The target was a MutT/nudix family protein from Bacteroidota: MSTYTSKIFVTVDILVINNETEEILLIKRLNEPFKDCWALPGGFVDENEDLEAAAHRELKEETNLEVEELYQIGAFGTPGRDPRGHMISIAYLGYSNDTENTKAMDDAKELKWFNINNLPKLAFDHREIIEMAITE

The starting binder was a nanobody, numbered here sequentially rather than by an antibody scheme: EVQLVESGGGLVQPGGSLRLSCTTSTSISSLLTMGWYRQAPGKQRELVASINYNGYKWYADSMKGRFTISRDNARNTVFLEMNNLTTEDTAVYYCNAILLTPSGKFLDYWGQGTQVTVSS

Co-folded model of the target and the binder:
């Protein structure tokens, strides 16, 4: 049996909007690249894992937030968007008003809701992802 | 285990040039990505440039046009050529390598750093 090793990786990134406050949930990165920069919750898709399942899992792991539905909104695969290598991100959109539970998962990670009209400096191409989602 | 040794730092006048080198203990072609970070006194460490296994190069916006990353696979070495240096380029420069394990995990390795000082 032959074995294939990919050099192109897939991640998910999840945009969660609170429509009542007009805020987006962001995490503060712990590791390079972009350490201490704000970013969308997200991570790598595991082997044999469906994309939507990966989006729910990463959101829960990083923020403790569960949403009923995540909607795939696009793929972001421009070479160079990630300085670690060739990473394609599948972006998901969800909605939640549950701001109190977002502090529970990883005390080492900082989480914050930001007003959609006053976003901080963002890692990778995450500002482009957010801007595409809110203009559509 | 991947060990990284930087060299080529030193004192240079504004407008000058330096070439940093980073030699790895393993075959460079087995590494996913190599790059250079820098940390100035009182500042956070920042990514300067990277080069992945197939030669794609990434640069931070402030370094574009002045810095060039390259590699020599036969010598297991990655280079950073720095031109038109200013005092704001003064920092410790760190070599970084990312190894992709057979299980698909990313492992970061770091050198000890080499000092670059730009002063008249």

The target site comprised the strand residues Phe9, Asp36, Phe44 and Met87, together with loop residues 7–8, 32–34, 45–46, 79–80 and 83–86. All structures and outcomes below were computed, and none was measured in an experiment. Each variant was made from the best design so far, called the template, and compared with it. The starting nanobody, which could not be placed reliably on the target, was the first template.

The first variant combined S50F and Y53N in the binder's CDR2, where neither old residue had a known partner. One would expect it to bind more weakly than the template. Its placement was also uncertain, and adding one aromatic ring while removing another left the cause ambiguous.

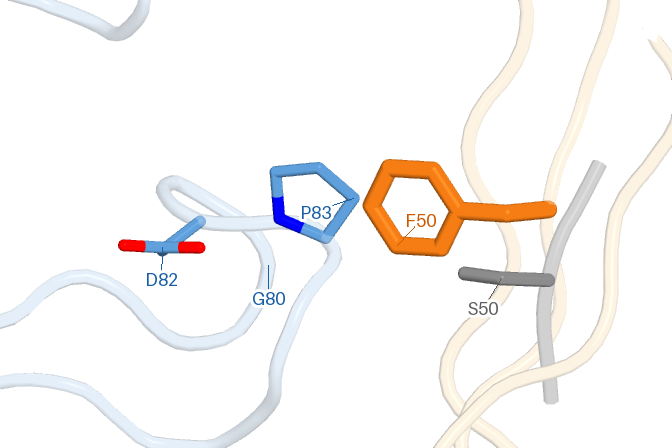
S50F beside target Gly80, Asp82 and Pro83, with the old side chain gray, the new one orange and target residues blue. The close-ups each come from a single predicted structure, whose polar contacts are dashed; the description keeps to bonds found in a majority of the models.

I98V shortened a CDR3 side chain whose contacts were undefined. As I read the prediction, it was a loss for binding. Valine keeps isoleucine's branching but has one carbon fewer, so some nonpolar surface may have been missed, although no dependable structure showed this.

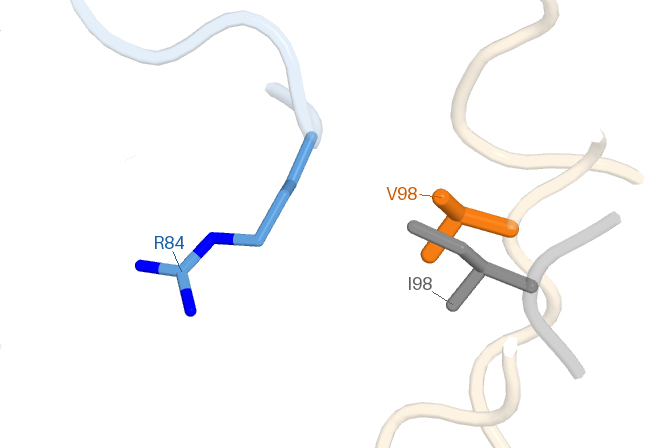
I98V beside target Arg84.

Next, I28L in CDR1 accompanied Y53I in CDR2, again without established contacts for the old residues. Predicted affinity fell relative to the template. Moving a branch point is milder chemistry than removing a phenol ring, but the binding mode stayed unresolved and neither substitution could be singled out.

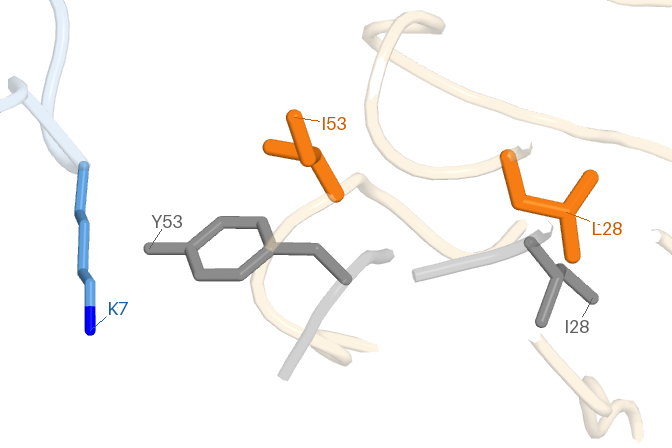
Y53I and I28L, with target Lys7.

S103E put a negative charge in CDR3, replacing a serine with no assigned partner. Modelled engagement of the target persisted essentially unchanged. The glutamate had no identifiable partner either, and the template was kept.

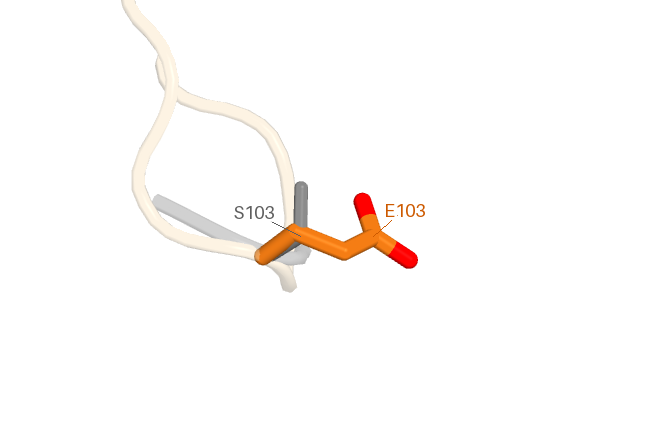
S103E, with no target residue close enough to be drawn.

Y53I was then paired with S30D in CDR1; what Tyr53 and Ser30 touched was unknown. Carrying both, the binder was predicted to be impaired in binding. No trustworthy contacts emerged. The two Ile53 variants shared the loss of tyrosine, a possible common cause.

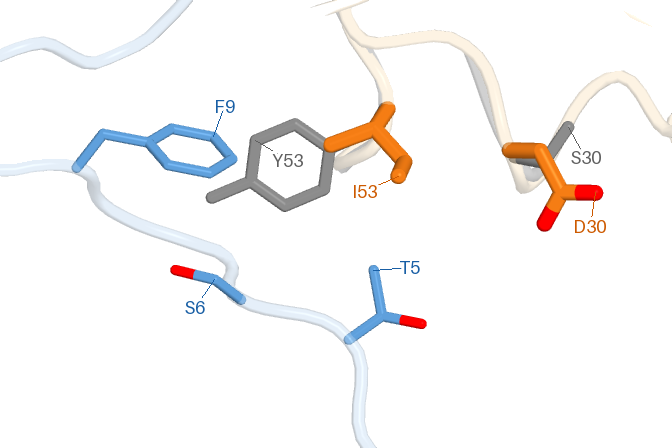
Y53I and S30D with target Thr5, Ser6 and Phe9, the old binder laid onto the new pose.

Y53V and Y56R replaced two CDR2 tyrosines of undetermined role. In the prediction, the pair appeared to impair binding. Two broad rings had given way to a small branched group and a flexible cation, perhaps costing packing surface, but the complex was too uncertain to tell.

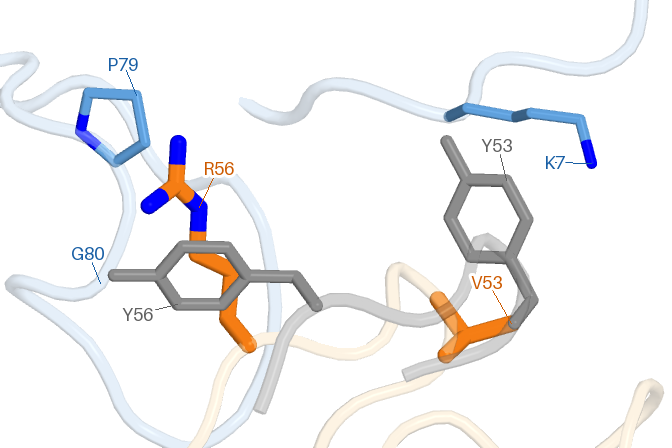
Y56R and Y53V with target Lys7, Pro79 and Gly80.

Y53F removed only the hydroxyl of the binder's Tyr53, whose partners remained unknown. One would expect this variant to bind more weakly than the template. Although its position on the target was unsettled, this single substitution was informative. The ring alone seemed insufficient, suggesting that the hydroxyl contributed, perhaps through a hydrogen bond.

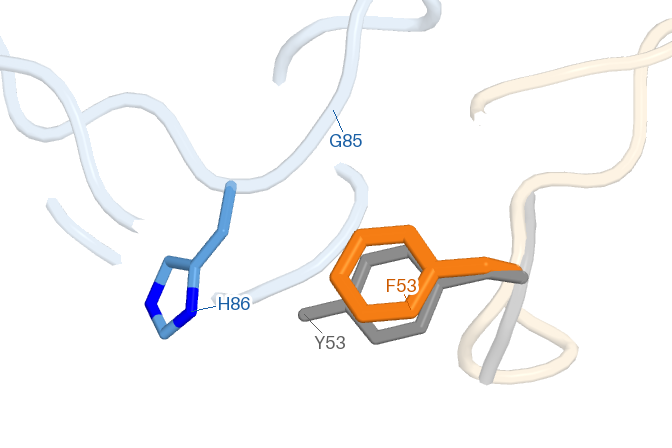
Y53F with target Gly85 and His86, the old binder laid onto the new pose.

L32R in CDR1 came with Y56F in CDR2, neither old residue having mapped contacts. I read the pair as a predicted loss for binding. Charging a nonpolar position or deleting a hydroxyl could each have been responsible, and no reliable geometry distinguished them.

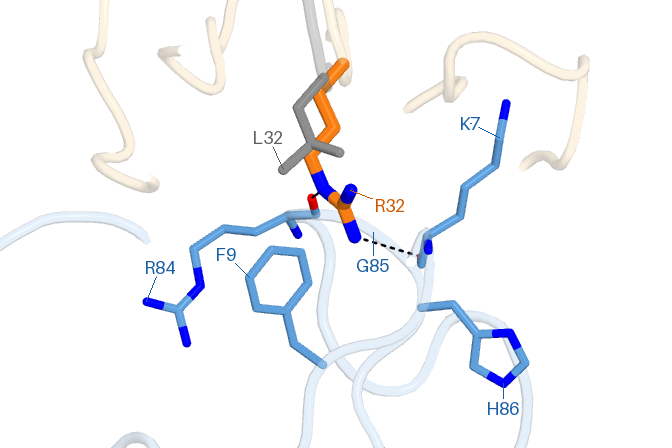
L32R among target Lys7, Phe9, Arg84, Gly85 and His86.

Y53I and Y56N again exchanged both CDR2 tyrosines, still without assigned partners. Computed affinity dropped below the template's. The new contacts were unclear, but the result fitted a possible preference for tyrosine at one or both positions.

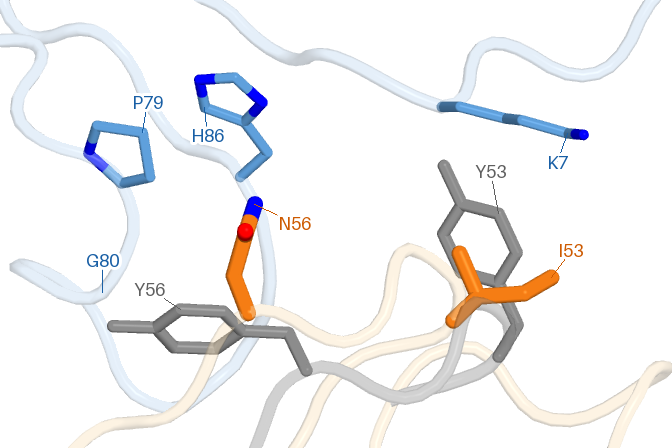
Y56N and Y53I with target Lys7, Pro79, Gly80 and His86.

S50K was combined with Y53F in the same loop, where the old contacts were unresolved. Predicted engagement of the target waned. This variant could not be located with confidence either, and since Y53F had been unfavorable alone, the lysine's effect remained unknown.

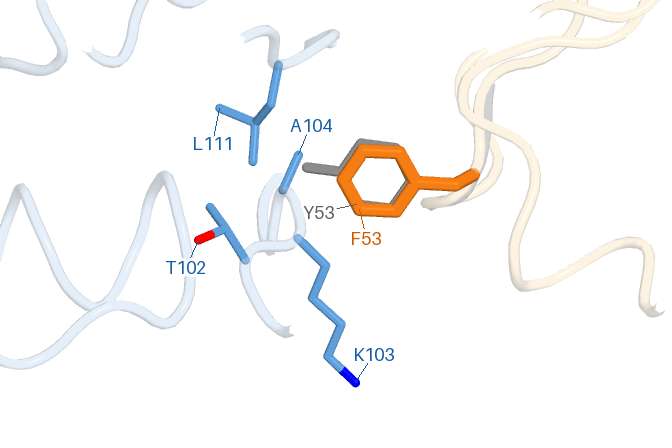
Y53F with target Thr102, Lys103, Ala104 and Leu111, the old binder laid onto the new pose.

T33W in CDR1 and S50W in CDR2 replaced two small hydroxyl-bearing residues with no defined partners. With two tryptophans, the binder was modelled as poorer in binding. Crowding was a plausible reason, also compatible with the earlier Phe50 and Lys50 variants, though no firm structure confirmed it.

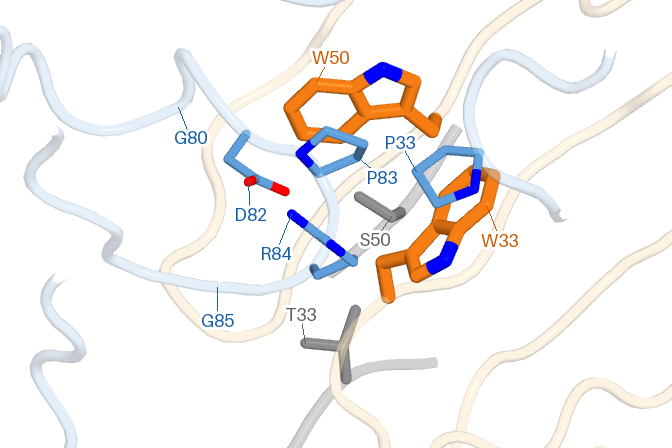
T33W and S50W with target Pro33, Gly80 and Asp82 through Gly85.

L32E and T33M changed adjacent CDR1 residues whose contacts were likewise unknown. Together they appeared to weaken predicted binding, and the placement stayed doubtful. Both charged replacements of Leu32 and both enlargements of Thr33 had now fared worse, but always alongside another substitution.

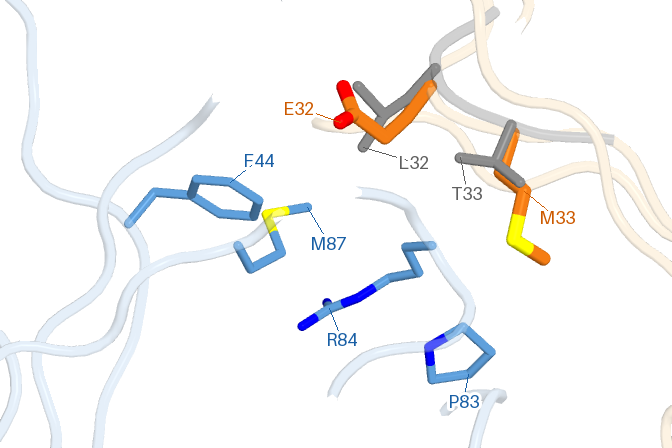
T33M and L32E with target Phe44, Pro83, Arg84 and Met87, the old binder laid onto the new pose.

I98Y and G104L enlarged two CDR3 residues that had no established contacts. One would expect this variant to bind far more tightly than the template, and it became the new template. The nanobody now had a well-defined position. Its Tyr98 hydrogen-bonded to the backbone of target Glu32 and lay against Pro33 and Arg84, while its Leu104 rested on target Phe9 and Phe44. Leucine offers aromatic rings a nonpolar surface that glycine lacks, and tyrosine combines packing with hydrogen bonding. Either or both could have anchored the loop.

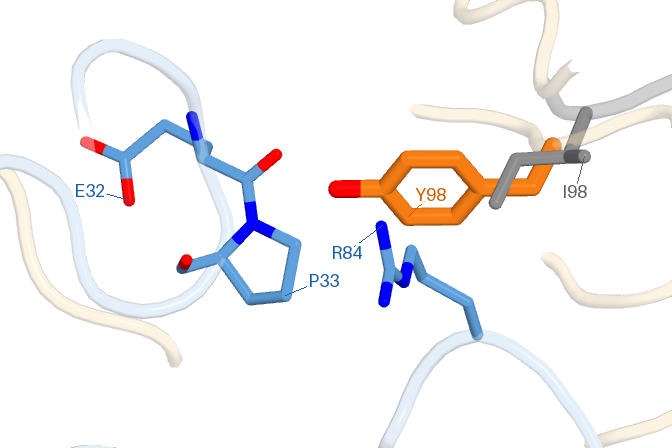
I98Y with target Glu32, Pro33 and Arg84.

T33S removed a methyl group in CDR1, where Thr33 had packed against target Arg84 and hydrogen-bonded to its backbone. The way I see it, this was a predicted gain for binding, and it was carried forward. Ser33 kept both interactions. Elsewhere, binder Ser50 gained a hydrogen bond to the backbone of target Pro83, while binder Trp58 gained one to the backbone of Gly80 and packed against Pro83. The smaller residue probably let the neighboring CDR2 settle against this target loop, consistent with the poorer results of the Trp33 and Met33 variants.

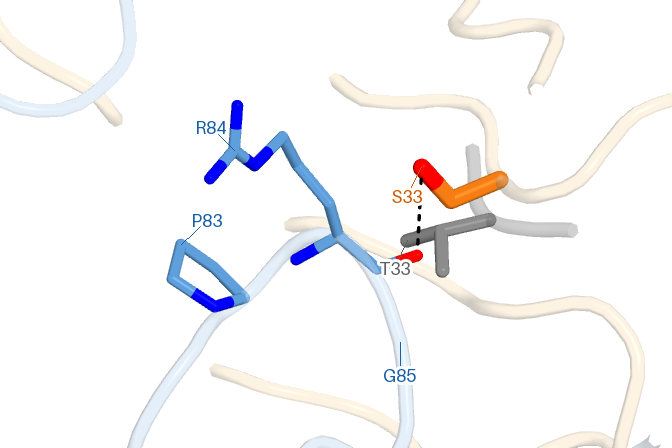
T33S with target Pro83, Arg84 and Gly85.

L99E introduced a charge at a CDR3 position that made no persistent contact with the target. Predicted affinity stayed about level, so the template was retained. Glu99 found no lasting partner either, which probably explained why so large a chemical change mattered so little.

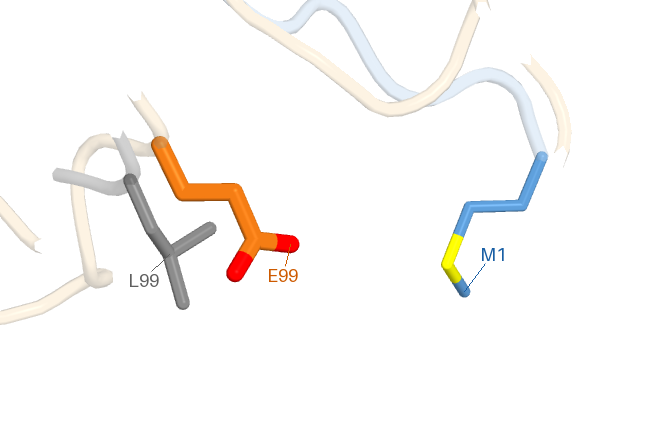
L99E with target Met1.

N52D in CDR2 was combined with Y98V in CDR3. Asn52 had only grazed target Arg84, Gly85 and His86, whereas Tyr98 had hydrogen-bonded to the backbone of target Glu32 and packed against Glu32, Pro33 and Arg84. Modelled engagement intensified, and both substitutions were kept. Asp52 packed against target Gly85, Val98 retained only Arg84, and binder Tyr53 gained contact with target Phe9. The hydrogen bonds from binder positions 98 and 33 were lost.

Better seating of CDR2 may have outweighed those losses, though the contacts did not fully explain the gain, and Asp52 formed no salt bridge. Valine at 98 had been unfavorable in the starting nanobody, so either its effect depended on context or N52D compensated for it.

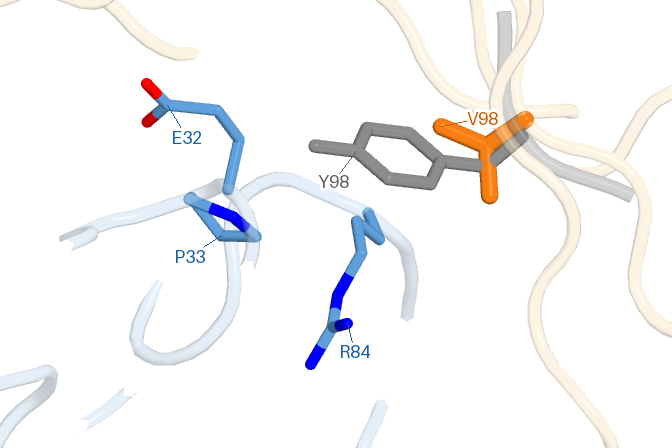
Y98V with target Glu32, Pro33 and Arg84.

This variant was the best overall, with a confidently modelled interface and far stronger predicted binding than the start. It differed from the starting nanobody by T33S, N52D, I98V and G104L.

Its sequence was: EVQLVESGGGLVQPGGSLRLSCTTSTSISSLLSMGWYRQAPGKQRELVASIDYNGYKWYADSMKGRFTISRDNARNTVFLEMNNLTTEDTAVYYCNAVLLTPSLKFLDYWGQGTQVTVSS

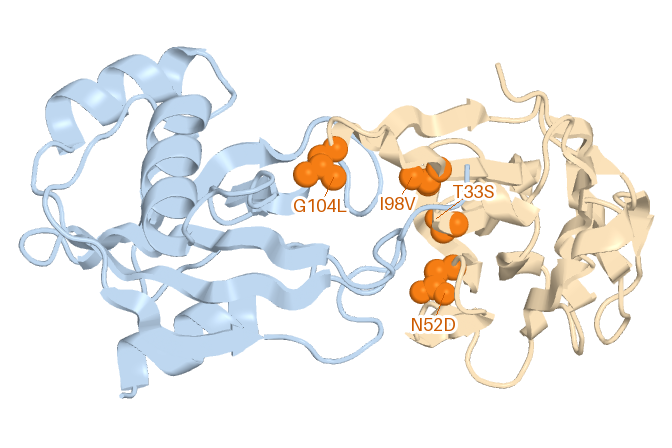
The final complex, with the target pale blue, the binder pale orange and the side chains that differ from the start as orange spheres.

The predictions favored nonpolar cover for the target's aromatic residues. Binder Leu100, Leu104 and Phe106 met target Phe44, with Phe106 also reaching Met87, while Leu32, Tyr53 and Leu100 met target Phe9. Target Arg84 served as a packing surface for binder Leu32, Ser33, Val98 and Phe106.

They also favored hydrogen bonds to the target's backbone: binder Tyr53 to Lys7, Tyr56 to Pro79, Trp58 to Gly80 and Ser50 to Pro83. The three aromatics packed there as well, and Asp52 lay against target Gly85. The framework contributed too, although it was never varied. Its Arg45 formed a salt bridge with target Glu32, which Tyr37 and Trp110 also contacted; Gln44 hydrogen-bonded to target Asp36, and Leu47 rested on Pro83.

Overall, the predictions favored a binder with serine at 33, tyrosine at 53 and, as parts of paired substitutions, leucine at 104 and aspartate at 52 with valine at 98. They argued against removing the Tyr53 hydroxyl and, more tentatively, against bulk at 33 or 50, charge at 32 and replacement of Tyr56. Glutamate at 99 or 103 offered no predicted advantage.